Target, cell wall-active antibiotics response 4TMS YvqF from Geodermatophilaceae: MTTSRSRSAALRRLRPWLFGWFAFQAVVAVTGWLLARRRDEGDETSTSIRRAITHSGVELRPTNPELSRLRLDLAMAGGEIDLTALPLPPHGIDLTVRAMMAGLAVRVPADWRVWWRFRGVGGIGTDGSLQRTHDEHAADLRIHAVVVFGGIGVEAG

Starting binder: QGNAGWAREMARSFKKLARLKKKLKKKLKDDGVDDDDADAIALFVYQKLAFPMFLRNFLRFFRSRDDDDAAAAADDDD

Co-folded model of the target and the binder:
């Protein structure tokens, strides 16, 4: 008799969470579609690139030496950015990442200096050959990240 | 200093799911399913698989590095 009550109470406690999860997923899908439609900008030959990716993956290999700005919004998504086709940027590149439940891999030439500021739950990881600078103005790549559960990896090579 | 590997594996995992979603959409369309229905089913499958994959991988990586990297990630002042 008592186990029936416990099972019913547990199901009642889970039902709002399950509804909330599916509602949240619908909001994420709609928001991502709208952002991509209105704000996606540029291609791999552009000086400014913006992408909103939800429930999918993205690969970018920019080729314009004058690239200055890169913006990624990721939700339940993965991305790879390969900057190794670029020469040393004269004024640096600003990478802005806003991510939720996402992973982002960034590859840079080994002689680039990288600076970052990370806010949220997760982290930025690097390999041991990467040149990190603590001076934002000296950086060839500047990363501003706001992440709710996720990670960014920056690799040389 | 292995955190780059963790993020790379996560990004690859999402790319695999995106490929699965695309493949499923194509199969459904080849079987005569309407384009809108095929898109919705493929998205649902992606969402169903992505959350447990992400949760499992995030908790594993977070635990394995939490002594050093979690403290570093929490301290974002310069």
């Amino acid at each position: 008799m008592t186990t029936s009550r416990s099972r019913s109470a547990a199901l009642r406690r889970l039902r709002p969470w399950l509804f909330g999860w599916f509602a949240f997923q619908a909001v994420v899908a709609v928001t991502g579609w709208l952002l991509a439609r209105r704000r996606d900008e540029g291609d791999e030959t552009s000086t400014s690139i913006r992408r909103a990716i939800t429930h999918s993956g993205v690969e970018l290999r920019p080729t314009n030496p004058e690239l200055s700005r890169l913006r990624l919004d990721l939700a339940m998504a993965g991305g790879e950015i390969d900057l190794t086709a670029l020469p040393l940027p004269p004024h640096g590149i600003d990478l802005t990442v806003r991510a939720m439940m996402a992973g982002l891999a960034v590859r840079v030439p080994a002689d680039w200096r990288v600076w970052w500021r990370f806010r949220g739950v997760g982290g930025i990881g690097t390999d041991g050959s990467l040149q990190r600078t603590h001076d934002e103005h000296a950086a060839d790549l500047r990363i501003h990240a706001v992440v709710v559960f996720g990670g960014i990896g920056v690799e040389a090579g | 200093q292995g955190n780059a590997g963790w993020a790379r594996e996560m990004a690859r995992s999402f790319k695999k799911l995106a490929r699965l979603k695309k493949k499923l959409k194509k199969k459904l369309k080849d079987d005569g399913v309407d384009d809108d229905d095929a898109d919705a089913i493929a998205l649902f499958v992606y969402q169903k698989l992505a959350f447990p994959m992400f949760l499992r991988n995030f908790l594993r990586f977070f635990r394995s590095r939490d002594d050093d990297d979690a403290a570093a990630a929490a301290d974002d002042d310069d």

Every structure described here, and every gain or loss in binding, is a computational estimate rather than a measurement.

## Design 1

Introducing A to T at position 4 and R to E at position 65 lowers the binder's predicted affinity. A4 packs against target T126 and G153, whereas T4 hydrogen-bonds to the backbone of G125 and T126 and touches E155. E65 loses the faint contact of R65 with target G122 and G123, and binder N3 and F58 also lose packing. Neither mutation is isolated, and the starting binder remains the parent.

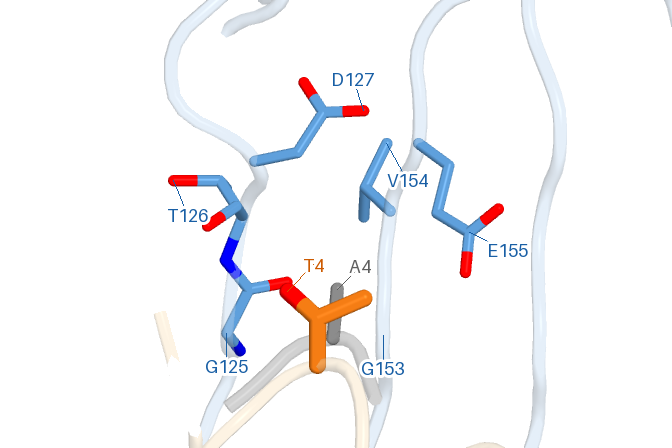
A to T at position 4 near target G125, T126, G153 and E155, with the old side chain gray, the new one orange and target residues blue. The close-ups each come from a single predicted structure, whose polar contacts are dashed; some don't hold up in repeat predictions, and the text doesn't count them.

## Design 2

The variant with Y to E at position 46 and F to S at position 51 is predicted to bind far more weakly than the parent, and cannot be placed reliably. In the parent, Y46 lies against target H55 and S56 and hydrogen-bonds to the backbone of S56 and M76, while F51 rests on target W21 and M101. Smaller polar side chains probably cannot replace this aromatic packing.

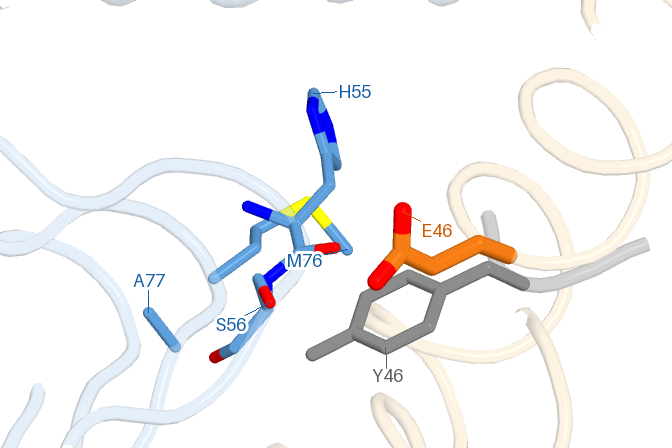
Y to E at position 46, overlaid on the parent's pose, with target H55, S56, M76 and A77.

## Design 3

Our model suggests that R to W at position 8 with F to M at position 14 severely hinders recognition of the target. No dependable binding mode emerges. The pair removes the charge that pairs with target E155 and the ring that covers target M76, A77, G78, M101 and A102. Either loss could be responsible.

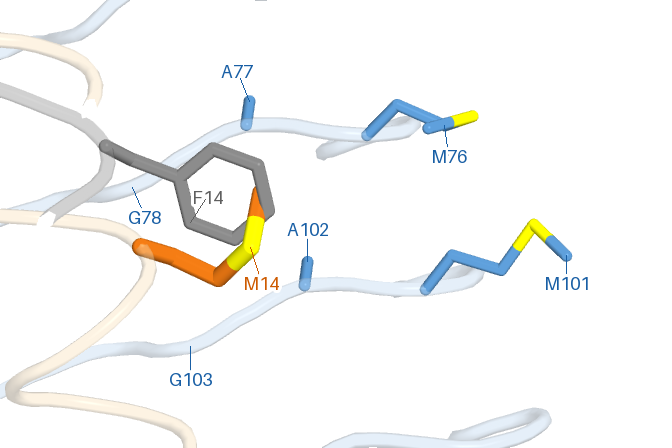
F to M at position 14, with target M76, A77, G78, M101 and A102.

## Design 4

Introducing R to L at position 8 reduces the computed affinity. L8 reaches target G153 but cannot form the salt bridge with E155, and binder N3 and W6 lose packing nearby. A hydrophobic contact appears to be a poor exchange for the charge pair.

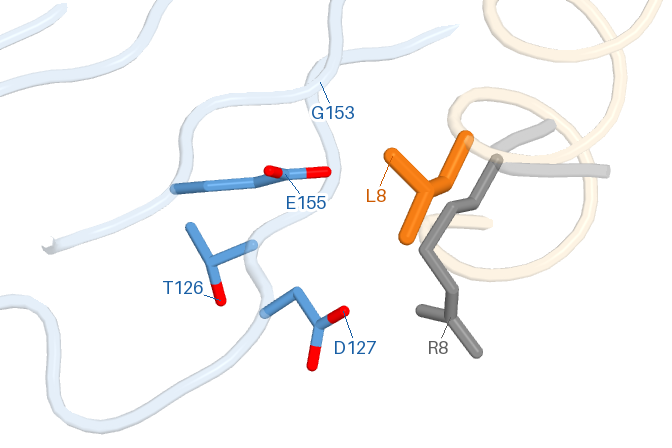
R to L at position 8 near target G153 and E155, with the old binder overlaid on the new pose.

## Design 5

Set against the parent, the variant with A to L at position 11 and D to E at position 76 is much inferior in predicted binding. Its placement is uncertain. A11 just brushes target G78 to E80 and G103 to A105, while binder D76 has no stable contact. Leucine may be too large for the gap over these strands, although it is not tested alone.

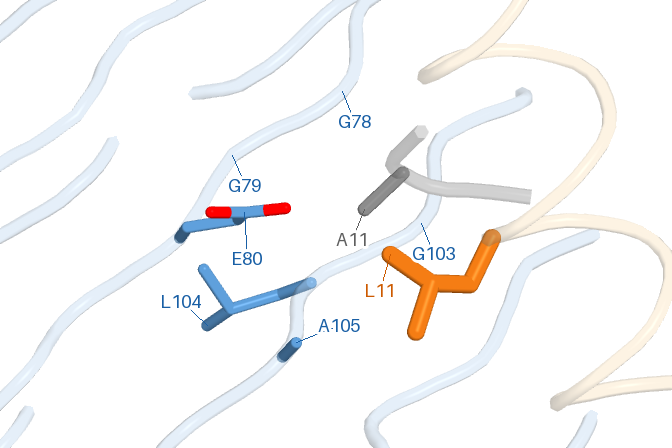
A to L at position 11, with target G78 to E80 and G103 to A105.

## Design 6

Our model suggests that F to Y at position 58 enhances recognition of the target. The ring stays on target G122, F149 and G150 but leaves V121. Binder N3, A7 and A11 gain packing on target I124, A105 and G79, respectively, while binder M10 and F14 lose some. The added hydroxyl has no identified hydrogen bond, so the benefit may come from a small reseating of helix 1. This design becomes the parent.

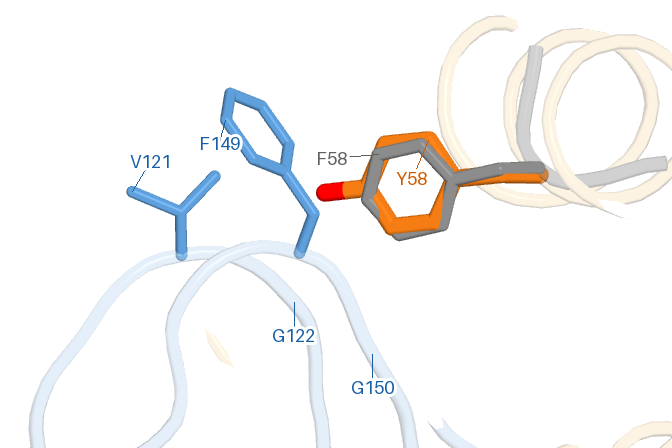
F to Y at position 58, with target V121, G122, F149 and G150.

## Design 7

Introducing Y to V at position 46 and A to L at position 73 sharply lowers predicted affinity and leaves the binding mode unresolved. Valine has neither the ring that meets target H55 and S56 nor a hydroxyl for the target backbone. Binder A73 makes no lasting contact, so position 46 is the likelier cause.

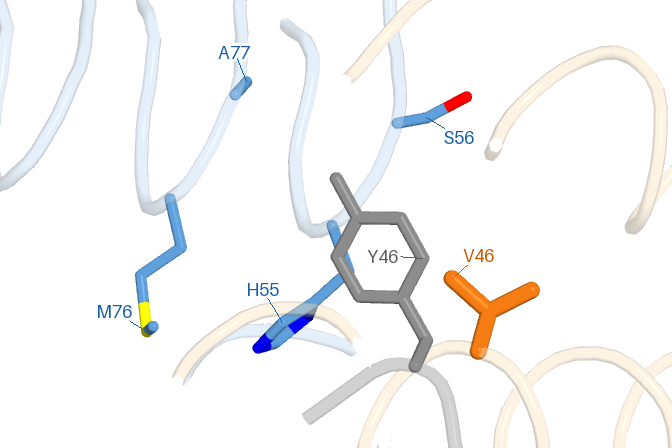
Y to V at position 46, with target H55, S56, M76 and A77.

## Design 8

The variant with A to V at position 4 and Y to F at position 58 is computed to bind less well than the parent. V4 adds packing on target T126 but lacks the backbone hydrogen bond that A4 makes to D127 in this parent. F58 regains target V121, while binder A7 loses target A105. The reversal of design 6 could account for the decline without any harm from valine.

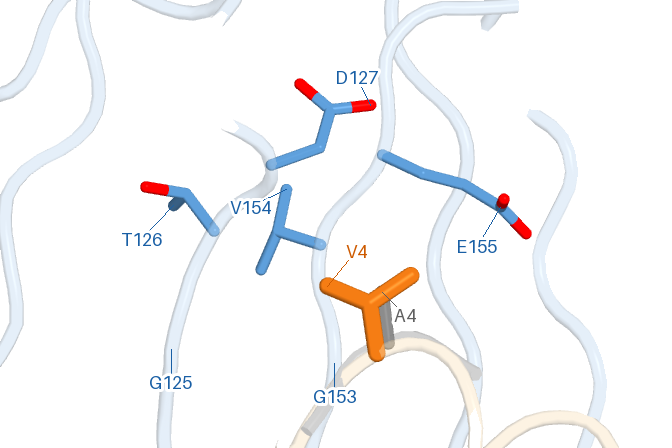
A to V at position 4, with target T126, D127, G153 and E155.

## Design 9

Our model suggests that F to W at position 51 with A to E at position 70 strongly hinders recognition. W51 keeps the same target partners, W21 and M101, and position 70 stays out of contact. Binder M10 and F14 gain packing, but A7 and A11 lose theirs on target A105, G79 and E80. The larger ring may disturb the fit, though the contacts do not explain so large a drop.

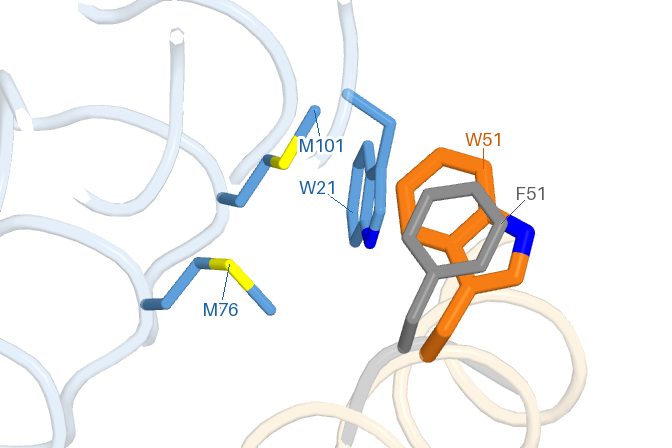
F to W at position 51, with target W21, M76 and M101.

## Design 10

Introducing K to P at position 15 and D to G at position 69 greatly lowers predicted affinity. P15 touches target G78 and E80, but the salt bridge from K15 to target E59 is gone and the binder shifts. Position 69 lies in a loop without stable target contact. The lost charge and proline's tendency to distort helices are both plausible causes.

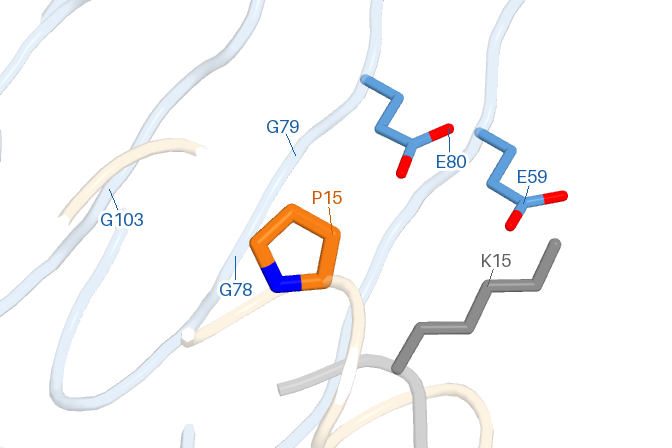
K to P at position 15, with target E59, G78 and E80.

## Design 11

Compared with the parent, the variant with G to L at position 2 is far inferior in modelled binding. The backbone of G2 hydrogen-bonds to target D127, whereas L2 packs on target G123. Binder N3, A4 and A7 also lose contacts. Glycine's flexibility may let the N-terminus settle beside D127.

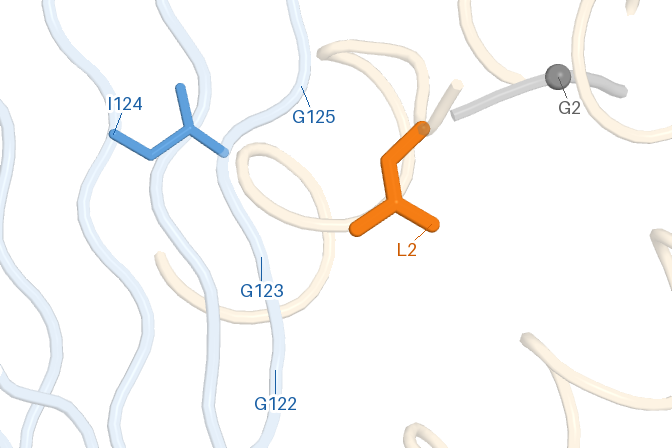
G to L at position 2 near target G122 to G125, with the old binder overlaid on the new pose.

## Design 12

Our model suggests that F to Y at position 54 greatly impairs recognition. Y54 keeps target M101 and F149 and adds a hydrogen bond to the F149 backbone, but loses A102. Binder N3, A4 and A7 lose packing too. The substitution that helps at position 58 may here force the ring out of its best fit, at a cost the new bond does not repay.

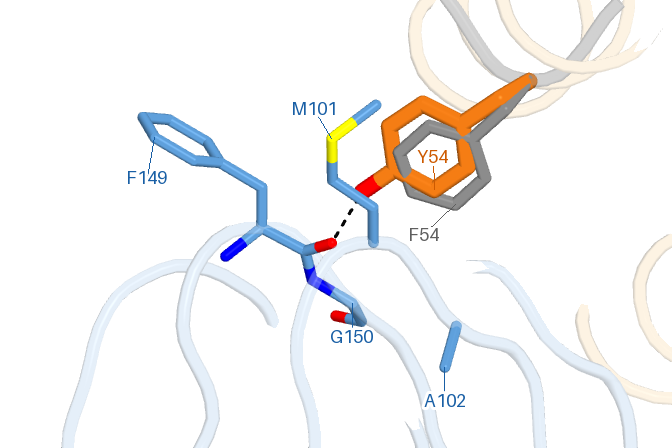
F to Y at position 54, with target M101, A102, F149 and G150.

## Design 13

Introducing A to V at position 11 and Y to F at position 58 lowers the expected affinity. V11 keeps target G79 and exchanges E80 for G103 and L104, so a modestly larger side chain can be accommodated. As in design 8, F58 regains target V121 and binder A7 loses target A105. The effect of valine cannot be separated from that of the reversion.

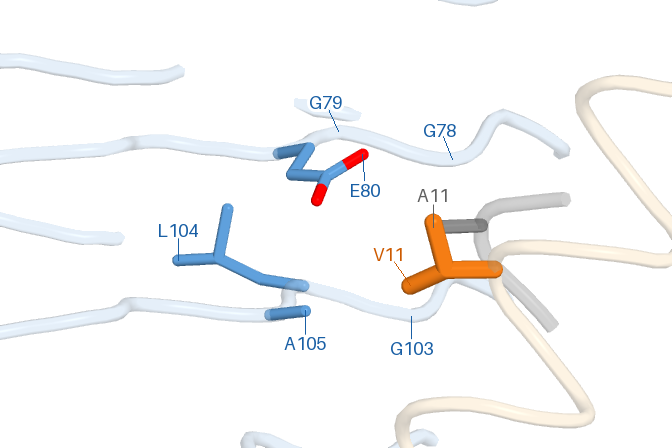
A to V at position 11, with target G79, E80, G103 and L104.

## Design 14

The variant with Y to A at position 46 and F to L at position 54 falls far below the parent in predicted binding, and no credible complex is obtained. It removes one ring from target H55 and S56 and another from M101, A102 and F149. Every replacement of Y46 so far ends this way, though always alongside a second mutation.

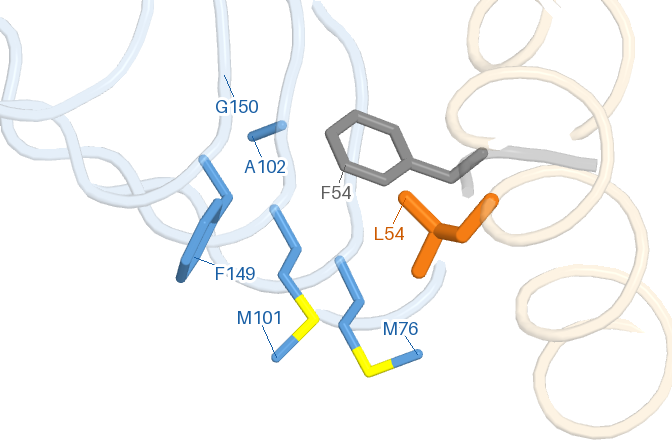
F to L at position 54, with target M101, A102 and F149.

## Design 15

Our model suggests that R to S at position 8 with R to F at position 12 markedly weakens recognition. S8 hydrogen-bonds to target E155 in place of the salt bridge, and F12 loses the light contact of R12 with target E80. Removing two positive charges near these glutamates probably costs more than a neutral hydrogen bond returns.

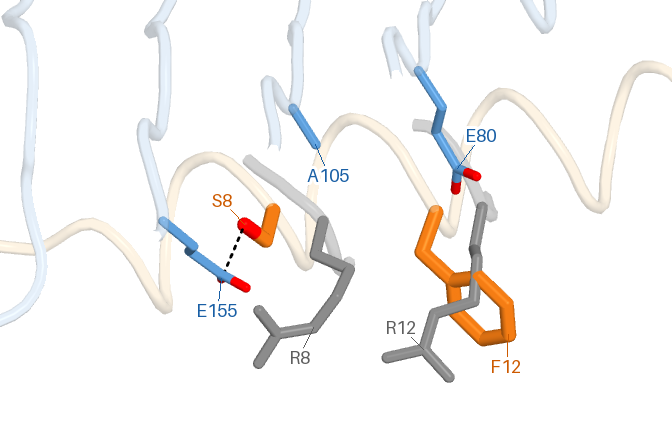
R to S at position 8 and R to F at position 12, with target E80, A105 and E155.

## Design 16

Introducing G to K at position 2 and K to S at position 21 lowers predicted affinity by a wide margin. The hydrogen bonds from G2 to target D127 and from K21 to the target H55 backbone both disappear, and the binder moves. Serine is presumably too short to reach H55, but design 11 shows that replacing G2 alone can be as costly.

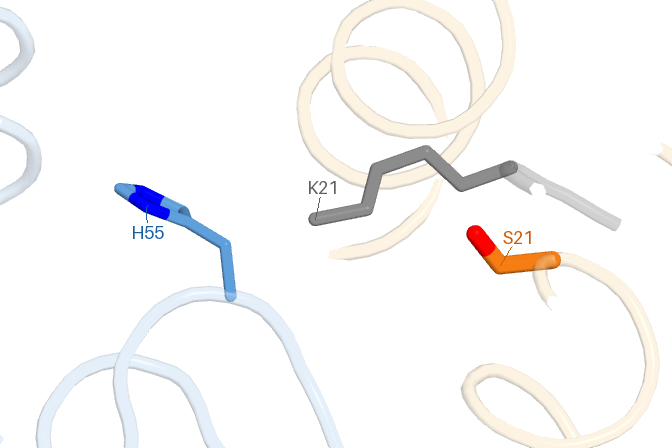
K to S at position 21, with target H55.

## Design 17

Against the parent, the variant with A to G at position 7 and A to L at position 73 shows much poorer computed binding. A7 packs on target A105 and I152, whereas G7 only grazes the surface, and the binder is displaced. Position 73 remains out of contact. The alanine methyl likely both fills a shallow space and stabilizes the helix.

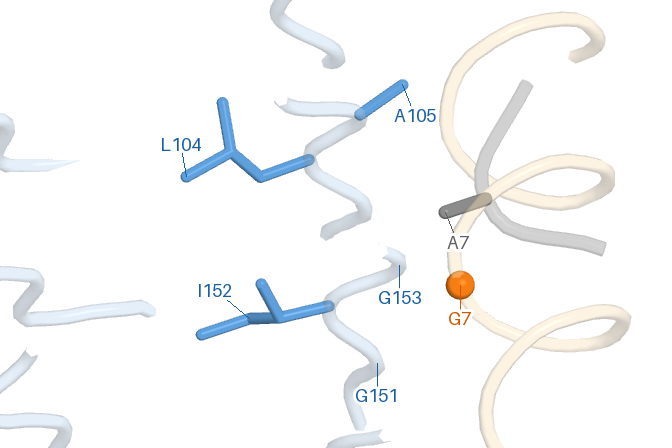
A to G at position 7, with target L104, A105 and G151 to G153.

## Design 18

Our model suggests that R to H at position 8 strongly hinders recognition. Histidine, shorter and mostly uncharged, only skims target E80, A105 and E155. The salt bridge to E155 is lost, and binder K15 gaining one to E80 does not compensate. With design 4, this points to a need for a long, positive side chain here.

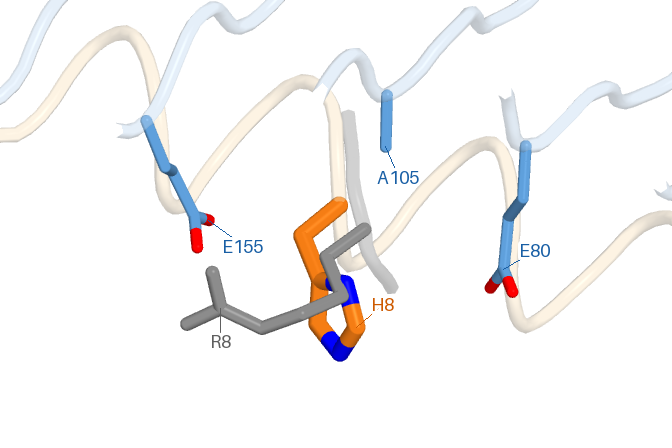
R to H at position 8, with target E80, A105 and E155.

## Design 19

Introducing A to G at position 70 and D to A at position 75 raises predicted affinity. Both sit in helix 3, with no stable target contact before or after. Binder Q47 gains a hydrogen bond to target W21, while N3 loses target I124. The effect is presumably indirect, and the contacts do not reveal which mutation produces it. Both are retained.

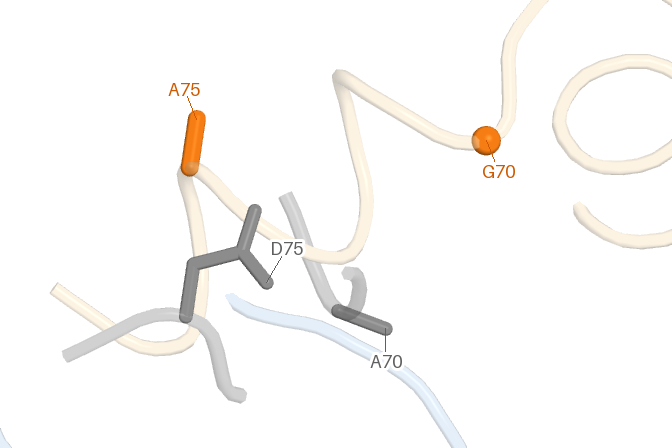
A to G at position 70 and D to A at position 75, with the old binder overlaid on the new pose and no target residue close enough to draw.

## Final design and target preferences

Design 19 is the best overall, combining F to Y at position 58, A to G at position 70 and D to A at position 75. It is predicted to bind far better than the starting binder, with a confidently modelled interface.

Final binder: QGNAGWAREMARSFKKLARLKKKLKKKLKDDGVDDDDADAIALFVYQKLAFPMFLRNYLRFFRSRDDDDGAAAAADDD

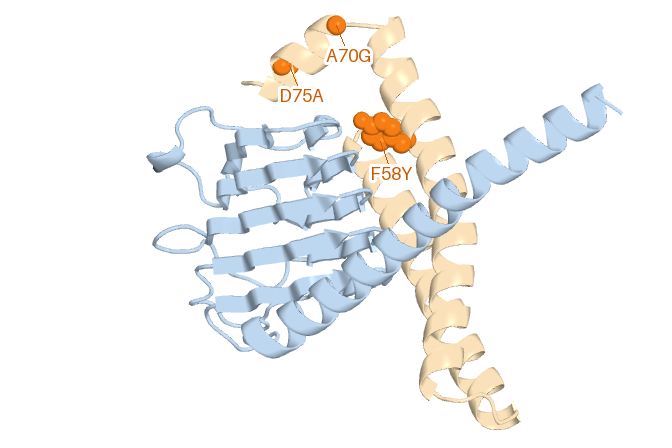
The final complex, with the target pale blue, the binder pale orange and side chains that differ from the start as orange spheres.

The predictions favor a binder whose first helix lies close against the target's glycine-rich strands. This means keeping G2, an N-terminal backbone that hydrogen-bonds to target D127, and alanine at positions 4, 7 and 11, although the evidence for these alanines comes from paired mutations. Long, positive side chains complement the polar sites: R8 for target E155, K15 for E59 and K21 for the H55 backbone. R8 is the best supported.

Aromatic residues carry much of the remaining modelled interface: F14 over target M76 to G78, Y46 at H55 and S56, F51 on W21 and M101, F54 on M101, A102 and F149, and Y58 on G122, F149 and G150. The preferred ring depends on the site, with tyrosine favored at 58 and phenylalanine at 54. The predictions disfavor designs that remove these rings, neutralize position 8, put proline at 15, or add substantial bulk at 2, 11 or 51, even when a new contact forms.